# Shaping a minibinder against a fungal gamma-glutamylcyclotransferase

The target is a putative gamma-glutamylcyclotransferase from the fungal family Mortierellaceae, or possibly one domain of it.

Target sequence: MTDPHPCFFYGSLMSTRVLNSVTRPGPEANLYTVPAAIRGYVRYSYHNEPYPGMIATKEEGCIVEGLLVFGHSLMDRFRLDQFEGSEYTREILSVKVLAPVPGDFNVMNGKKPLAAGDVIQSYVYVFTGPHAHLDQSRPWDYEAFKRDHLELWMSTSSDFV

The starting design is an 87-residue minibinder that faces it with two helices.

Starting sequence: SLKERIKALLEEFETLAQEFNPVNEEVKKLKVEIAEGGGGEGTEEKREEIKTLKAEMKVLEAKLEVVLKKIQKLEKELEEEEEEENQ

The site centres on a helical stretch of the target bearing Leu74, Met75, Phe78, Arg79 and Gln82. Around it lie loop residues, including Met1, Thr2, Arg24, and Ser158, Asp159 and Val161 near the C-terminus. All structures and binding effects here come from computation, not from measurement.

Each mutant is made from the running best, initially the starting design, and compared with it.

## 1. What does methionine do at position 13?

Phe13→Met changes a residue on the binder's first helix that rests against the target's Leu74, Met75 and Phe78. The mutant ranks far lower and is set aside. It yields no reliable model of the complex, so its contacts are unknown. Plausibly, this hydrophobic patch needs a broad, rigid ring that a flexible chain cannot imitate.

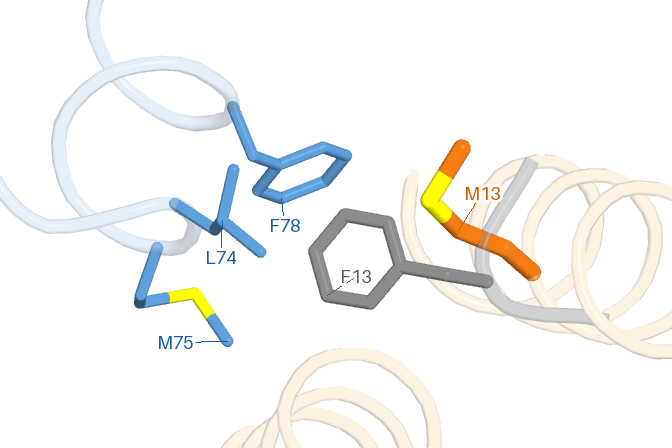
Phe13→Met beside the target's Leu74, Met75 and Phe78, with the old side chain gray, the new one orange and target residues blue. Dashes in these pictures mark polar contacts in a single prediction; a bond that most other predictions lack is treated as absent in the text.

## 2. How does histidine compare with asparagine at 21?

Asn21→His replaces a first-helix residue that hydrogen-bonds to the target's Gln82. This is predicted to boost binding, and the mutant becomes the running best. Histidine keeps that bond, while the binder's Asn24 loses its bond to Gln82 and its Glu75 loses one to the target's Thr2 backbone. These contacts do not explain the gain.

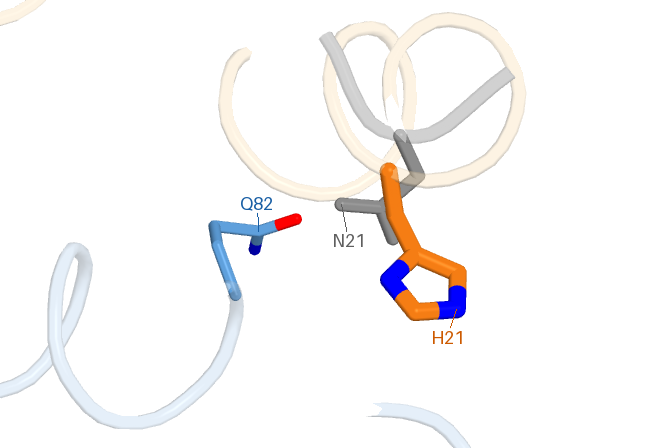
Asn21→His next to the target's Gln82.

## 3. What happens when the charge at 28 is reversed?

Lys28→Glu swaps out a first-helix lysine that hydrogen-bonds to the backbone of the target's Gln82. The result is a poorer predicted binder and is dropped. Glu28 sits close to the target's Asp159, and the binder's His21 and Lys31 lose bonds to Gln82 and the Val161 backbone, respectively. Repulsion between the acids is the likely cause.

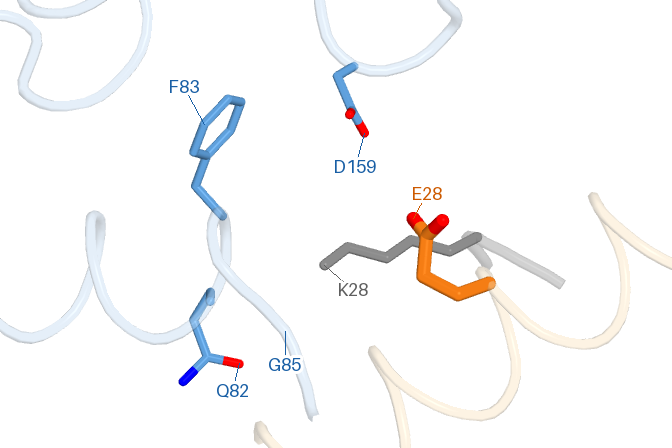
Lys28→Glu with the target's Gln82, Phe83, Gly85 and Asp159.

## 4. How does histidine fare at 68?

Leu68→His alters a second-helix residue that, in the running best, leans on the target's Leu74. The mutant ranks higher and is carried forward. His68 reaches both Leu74 and Met75, the binder's Glu61 now contacts Met75, and its Glu75 regains the bond to the Thr2 backbone. A flat ring may cover this part of the patch better than branched leucine.

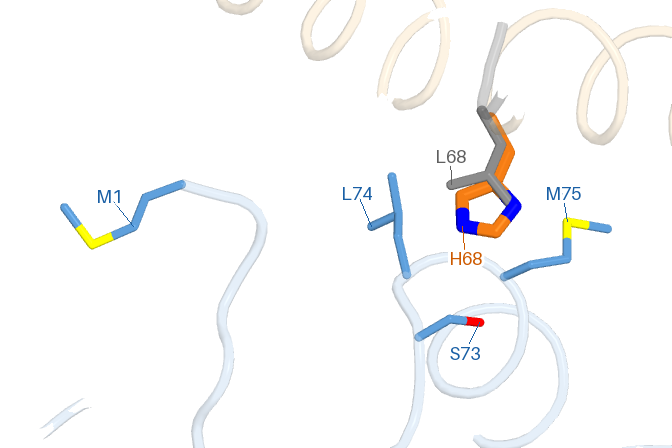
Leu68→His with the target's Met1, Ser73, Leu74 and Met75.

## 5. What follows from replacing two glutamates?

Glu25→Lys/Glu61→Gln edits both helices. Glu25 only grazes the target's Gly85 and Ser86, whereas Glu61 forms salt bridges with its Arg24 and Arg79 and lies against Met75. The pair is predicted to diminish binding and is not kept. Lys25 finds no lasting partner, and neutral Gln61 merely brushes its neighbours. The lost salt bridges are the natural suspect, though neither replacement is tested alone.

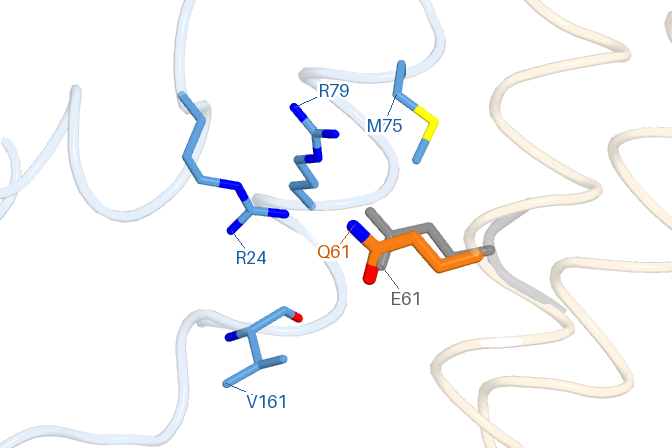
Glu61→Gln with the target's Arg24, Met75, Arg79 and Val161.

## 6. Does the kind of ring at 68 matter?

His68→Phe exchanges the ring lying on the target's Leu74 and Met75 for a nonpolar one. The ranking is about level, so histidine stays. Phe68 keeps those contacts and adds the target's Ser73, while hydrogen bonds elsewhere are both gained and lost. This suggests that ring shape matters more here than histidine's polar nitrogens.

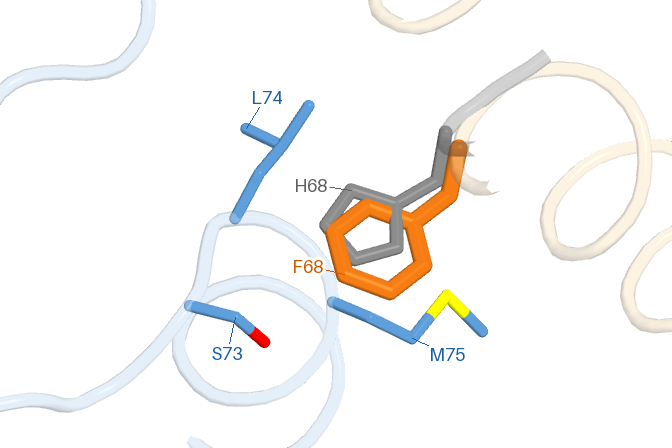
His68→Phe with the target's Ser73, Leu74 and Met75.

## 7. What do tryptophans do at 10 and 13?

Leu10→Trp/Phe13→Trp enlarges two first-helix residues. Leu10 skims the target's Met1, Thr2 and Leu74, and Phe13 covers Leu74, Met75 and Phe78. This is a far poorer predicted binder, and the running best stands. Trp10 settles on Met1 and Leu74 and Trp13 retains the patch, but the binder's His21 and Lys31 lose hydrogen bonds as others form. The added bulk may disturb how the helix sits, and either replacement could be responsible.

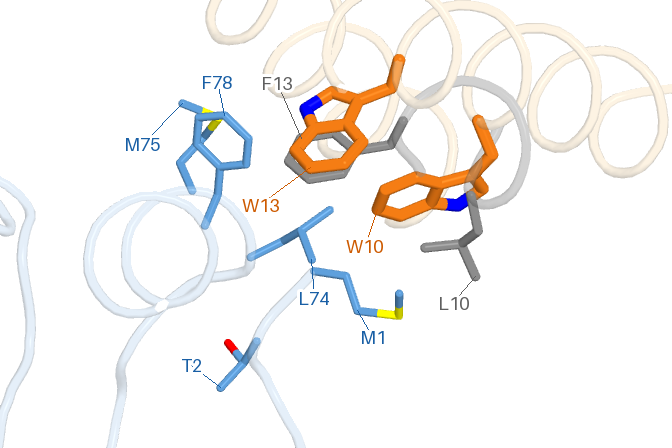
Leu10→Trp/Phe13→Trp with the target's Met1, Thr2, Leu74, Met75 and Phe78.

## 8. How do new aromatics at 20 and 31 play out?

Phe20→Trp/Lys31→Phe acts further along the first helix. Phe20 nestles against the target's Phe78 and Gln82, while Lys31 touches Ser158 and hydrogen-bonds to the backbone of Ser158 and Val161. Predicted binding falls sharply, and the mutant is discarded.

The binder shifts on the target, with Trp20 additionally reaching Asp81 and Phe31 moving onto Ser86. The binder's His21 and Lys28 lose their bonds to Gln82, and its Glu61 parts from the target's Arg24. The rings may not fit the original arrangement, but their effects cannot be separated.

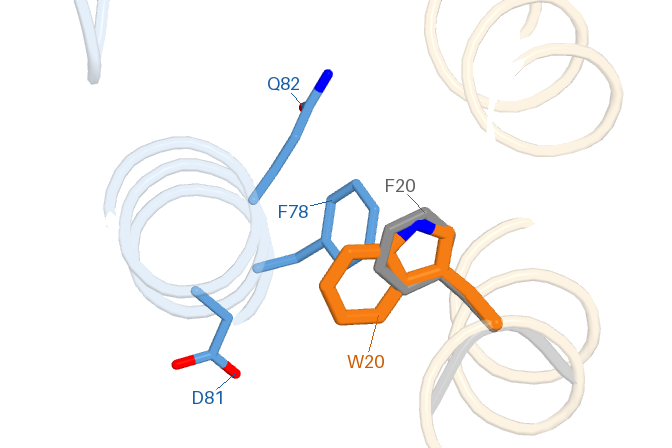
Phe20→Trp with the target's Phe78, Asp81 and Gln82, the old binder laid onto the new pose.

## 9. What about threonine at 21 with histidine at 31?

His21→Thr/Lys31→His changes one residue bonded to the target's Gln82 and another bonded to the backbone of its Ser158 and Val161. The mutant ranks higher and takes over as the running best. Thr21 still bonds to Gln82, and the binder's Asn24 rejoins it. His31 rests on Ser158 without lysine's backbone bonds. A smaller residue at 21 may leave Asn24 room, though the credit belongs to the pair.

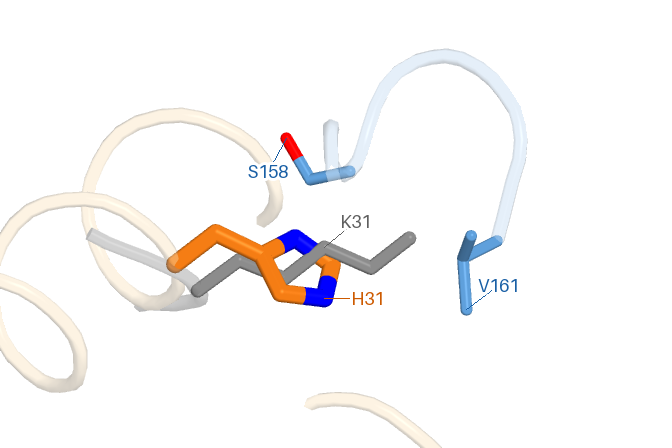
Lys31→His with the target's Ser158 and Val161.

## 10. What does isoleucine do at 28?

Lys28→Ile puts a hydrocarbon in place of the lysine bonded to the target's Gln82 backbone. Predicted binding is essentially unchanged, and lysine is retained. Ile28 makes no persistent contact with the target, so the bond appears dispensable. That supports charge repulsion as the earlier problem with glutamate.

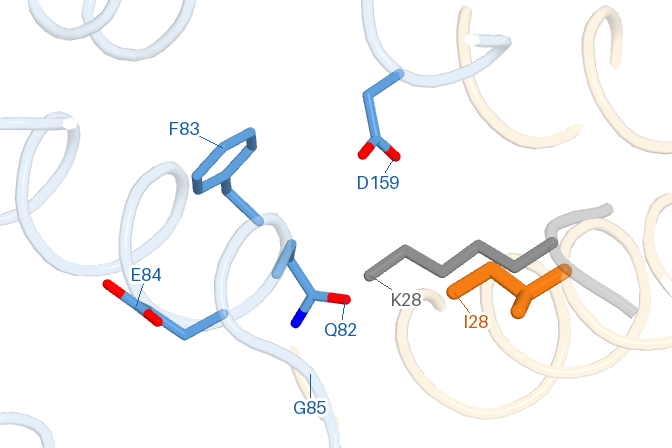
Lys28→Ile with the target's Gln82, Phe83, Glu84, Gly85 and Asp159.

## 11. How do valine at 13 and proline at 64 fare?

Phe13→Val/Leu64→Pro involves both helices. Phe13 spans the target's Leu74, Met75 and Phe78, and Leu64 sits on Met75 and Phe78. The mutant ranks much lower and is abandoned. Val13 no longer holds the patch, and Pro64 keeps only Phe78. Lost hydrophobic cover and proline's tendency to disrupt helices could each contribute.

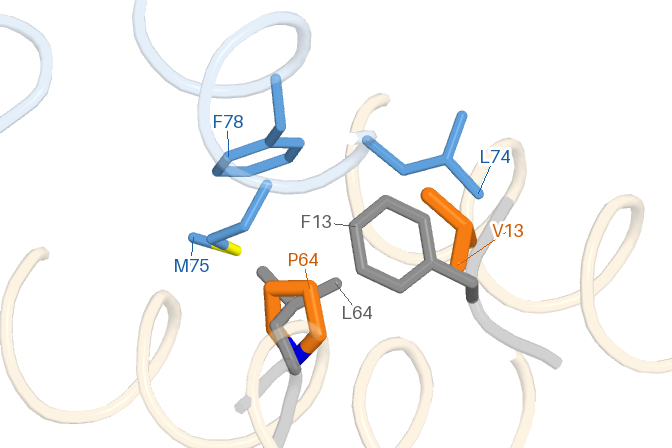
Phe13→Val/Leu64→Pro with the target's Leu74, Met75 and Phe78.

## 12. What does phenylalanine do at 10?

Leu10→Phe replaces a leucine that now lies against the target's Thr2. The two designs rank about equally, so leucine remains. Phe10 touches Leu74 as well as Thr2, but extra contact at this edge seems to be worth little.

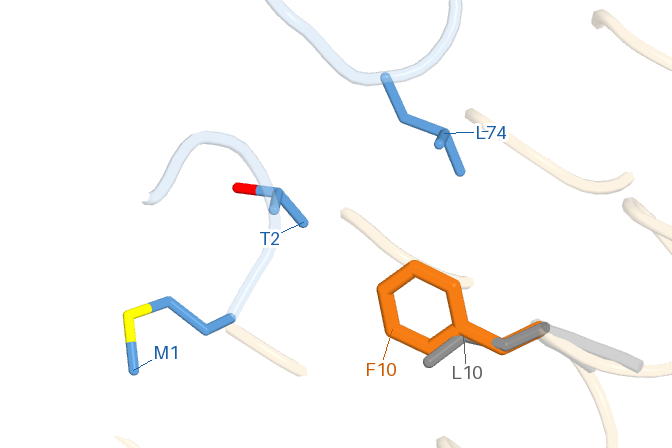
Leu10→Phe with the target's Met1, Thr2 and Leu74.

## 13. And a polar side chain at 10?

Leu10→Gln puts an amide where leucine meets the target's Thr2. There is no clear change in predicted binding, and the running best holds. Gln10 only brushes the target's Met1, which suggests that the Thr2 contact contributes little.

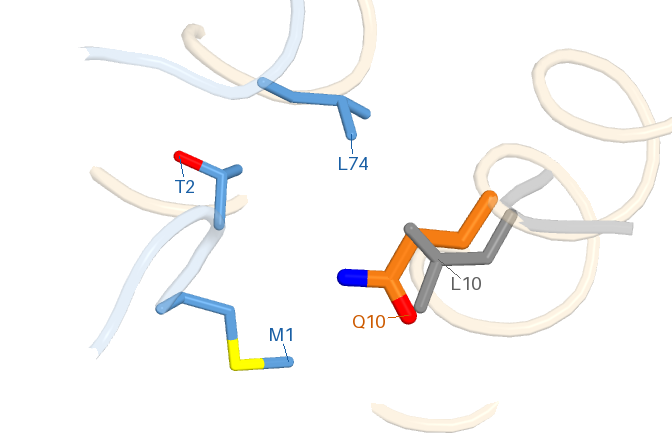
Leu10→Gln with the target's Met1, Thr2 and Leu74.

## 14. How does methionine compare at 10?

Leu10→Met offers the target's Thr2 an unbranched chain in place of leucine. This is a comparable predicted binder and is not adopted. Met10 keeps the contact, and the binder's Glu75 adds a hydrogen bond to Thr2. Position 10 appears to tolerate varied chemistry.

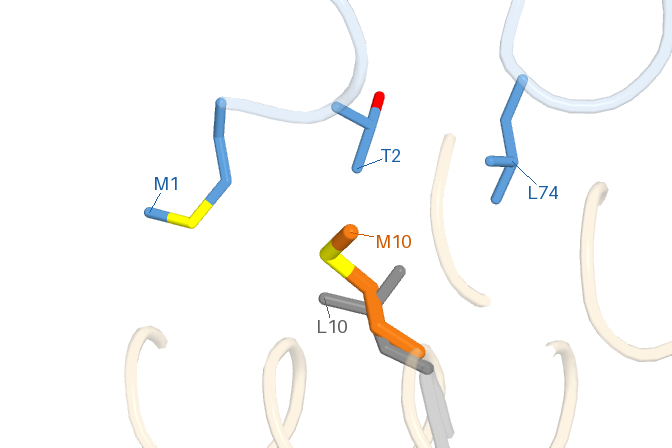
Leu10→Met with the target's Met1, Thr2 and Leu74.

## 15. What happens when position 71 is trimmed?

Ile71→Ala shortens a second-helix residue that lightly touches the target's Thr2 and Leu74. The ranking hardly moves, and isoleucine stays. Ala71 has no regular contact with the target, but there was probably little to lose.

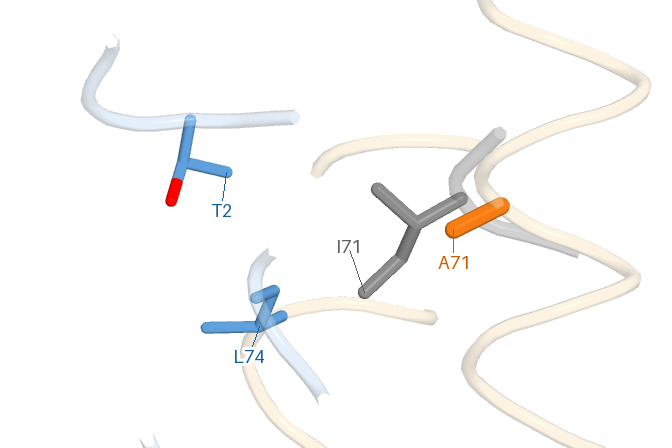
Ile71→Ala with the target's Thr2 and Leu74.

## 16. What does alanine do at 75?

Glu75→Ala truncates a second-helix residue that rests on the target's Met1 and Thr2 and hydrogen-bonds to the Thr2 backbone. Predicted binding stays about the same, so the running best is unchanged. Ala75 just grazes Met1. Chain ends are often mobile, which may be why holding this one counts for little.

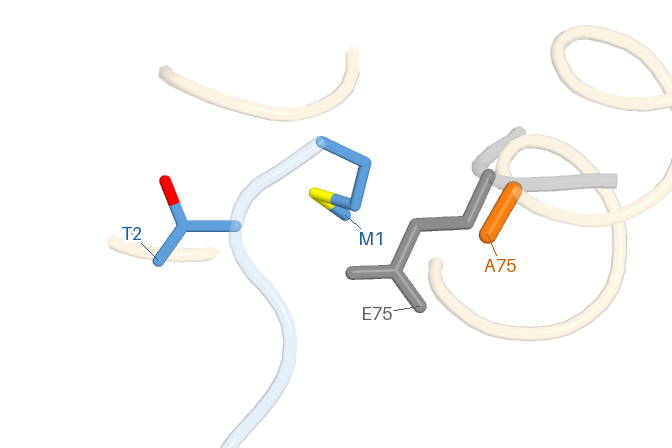
Glu75→Ala with the target's Met1 and Thr2.

## 17. How does phenylalanine fare at 64?

Leu64→Phe places a ring where the binder's leucine meets the target's Met75 and Phe78. It is predicted to diminish binding greatly and is not kept. Phe64 touches the same residues, but the binder's Glu61 loses its Met75 contact and Arg79 salt bridge, and its Asn24 loses a bond to the Gln82 backbone. The ring is probably too bulky and pushes neighbouring contacts apart.

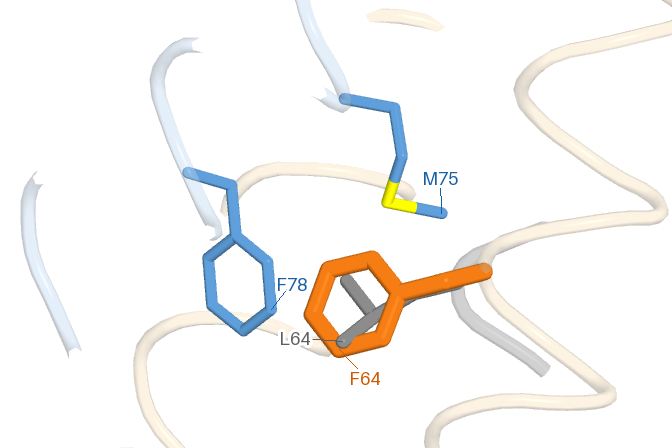
Leu64→Phe with the target's Met75 and Phe78.

## What does this target want from a binder?

The best design overall is mutant 9, carrying Asn21→Thr/Lys31→His/Leu68→His relative to the start. It ranks far higher than the starting design, and its interface is predicted with confidence.

Final sequence: SLKERIKALLEEFETLAQEFTPVNEEVKKLHVEIAEGGGGEGTEEKREEIKTLKAEMKVLEAKLEVVHKKIQKLEKELEEEEEEENQ

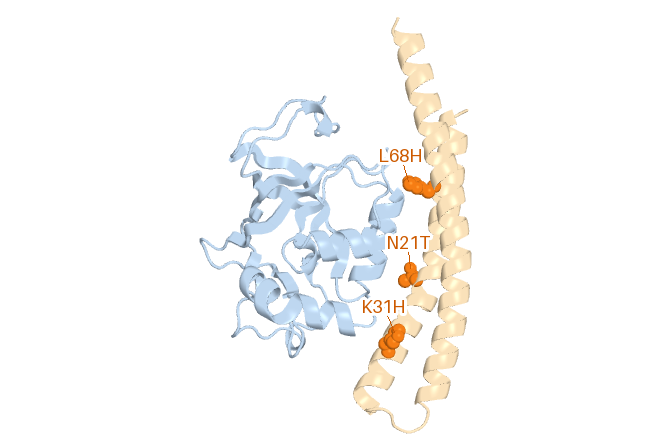
The final complex, with the target pale blue, the binder pale orange and side chains that differ from the start as orange spheres.

The predictions favor closely fitted cover for the target's Leu74, Met75 and Phe78. On the binder, that means phenylalanine at 13, leucine at 64 and a flat ring, histidine or phenylalanine, at 68. Ala17 and Phe20 complete the cover of Phe78, though neither is varied alone.

Around this core, they favor hydrogen-bonding side chains at binder positions 21 and 24 for the target's Gln82, with Thr21 and His31 succeeding as a pair. The binder's Glu61 and the untested Glu65 supply negative charge opposite the target's Arg24 and Arg79. Binder positions 10, 71 and 75, near the target's N-terminus, look permissive.

The predictions disfavor an acid at binder position 28 and a large ring at 64. They also argue for caution about neutralizing Glu61 or introducing tryptophan or proline into the core, although those replacements appear only in pairs. Every mutant that alters Phe13 or Leu64 is a far poorer predicted binder.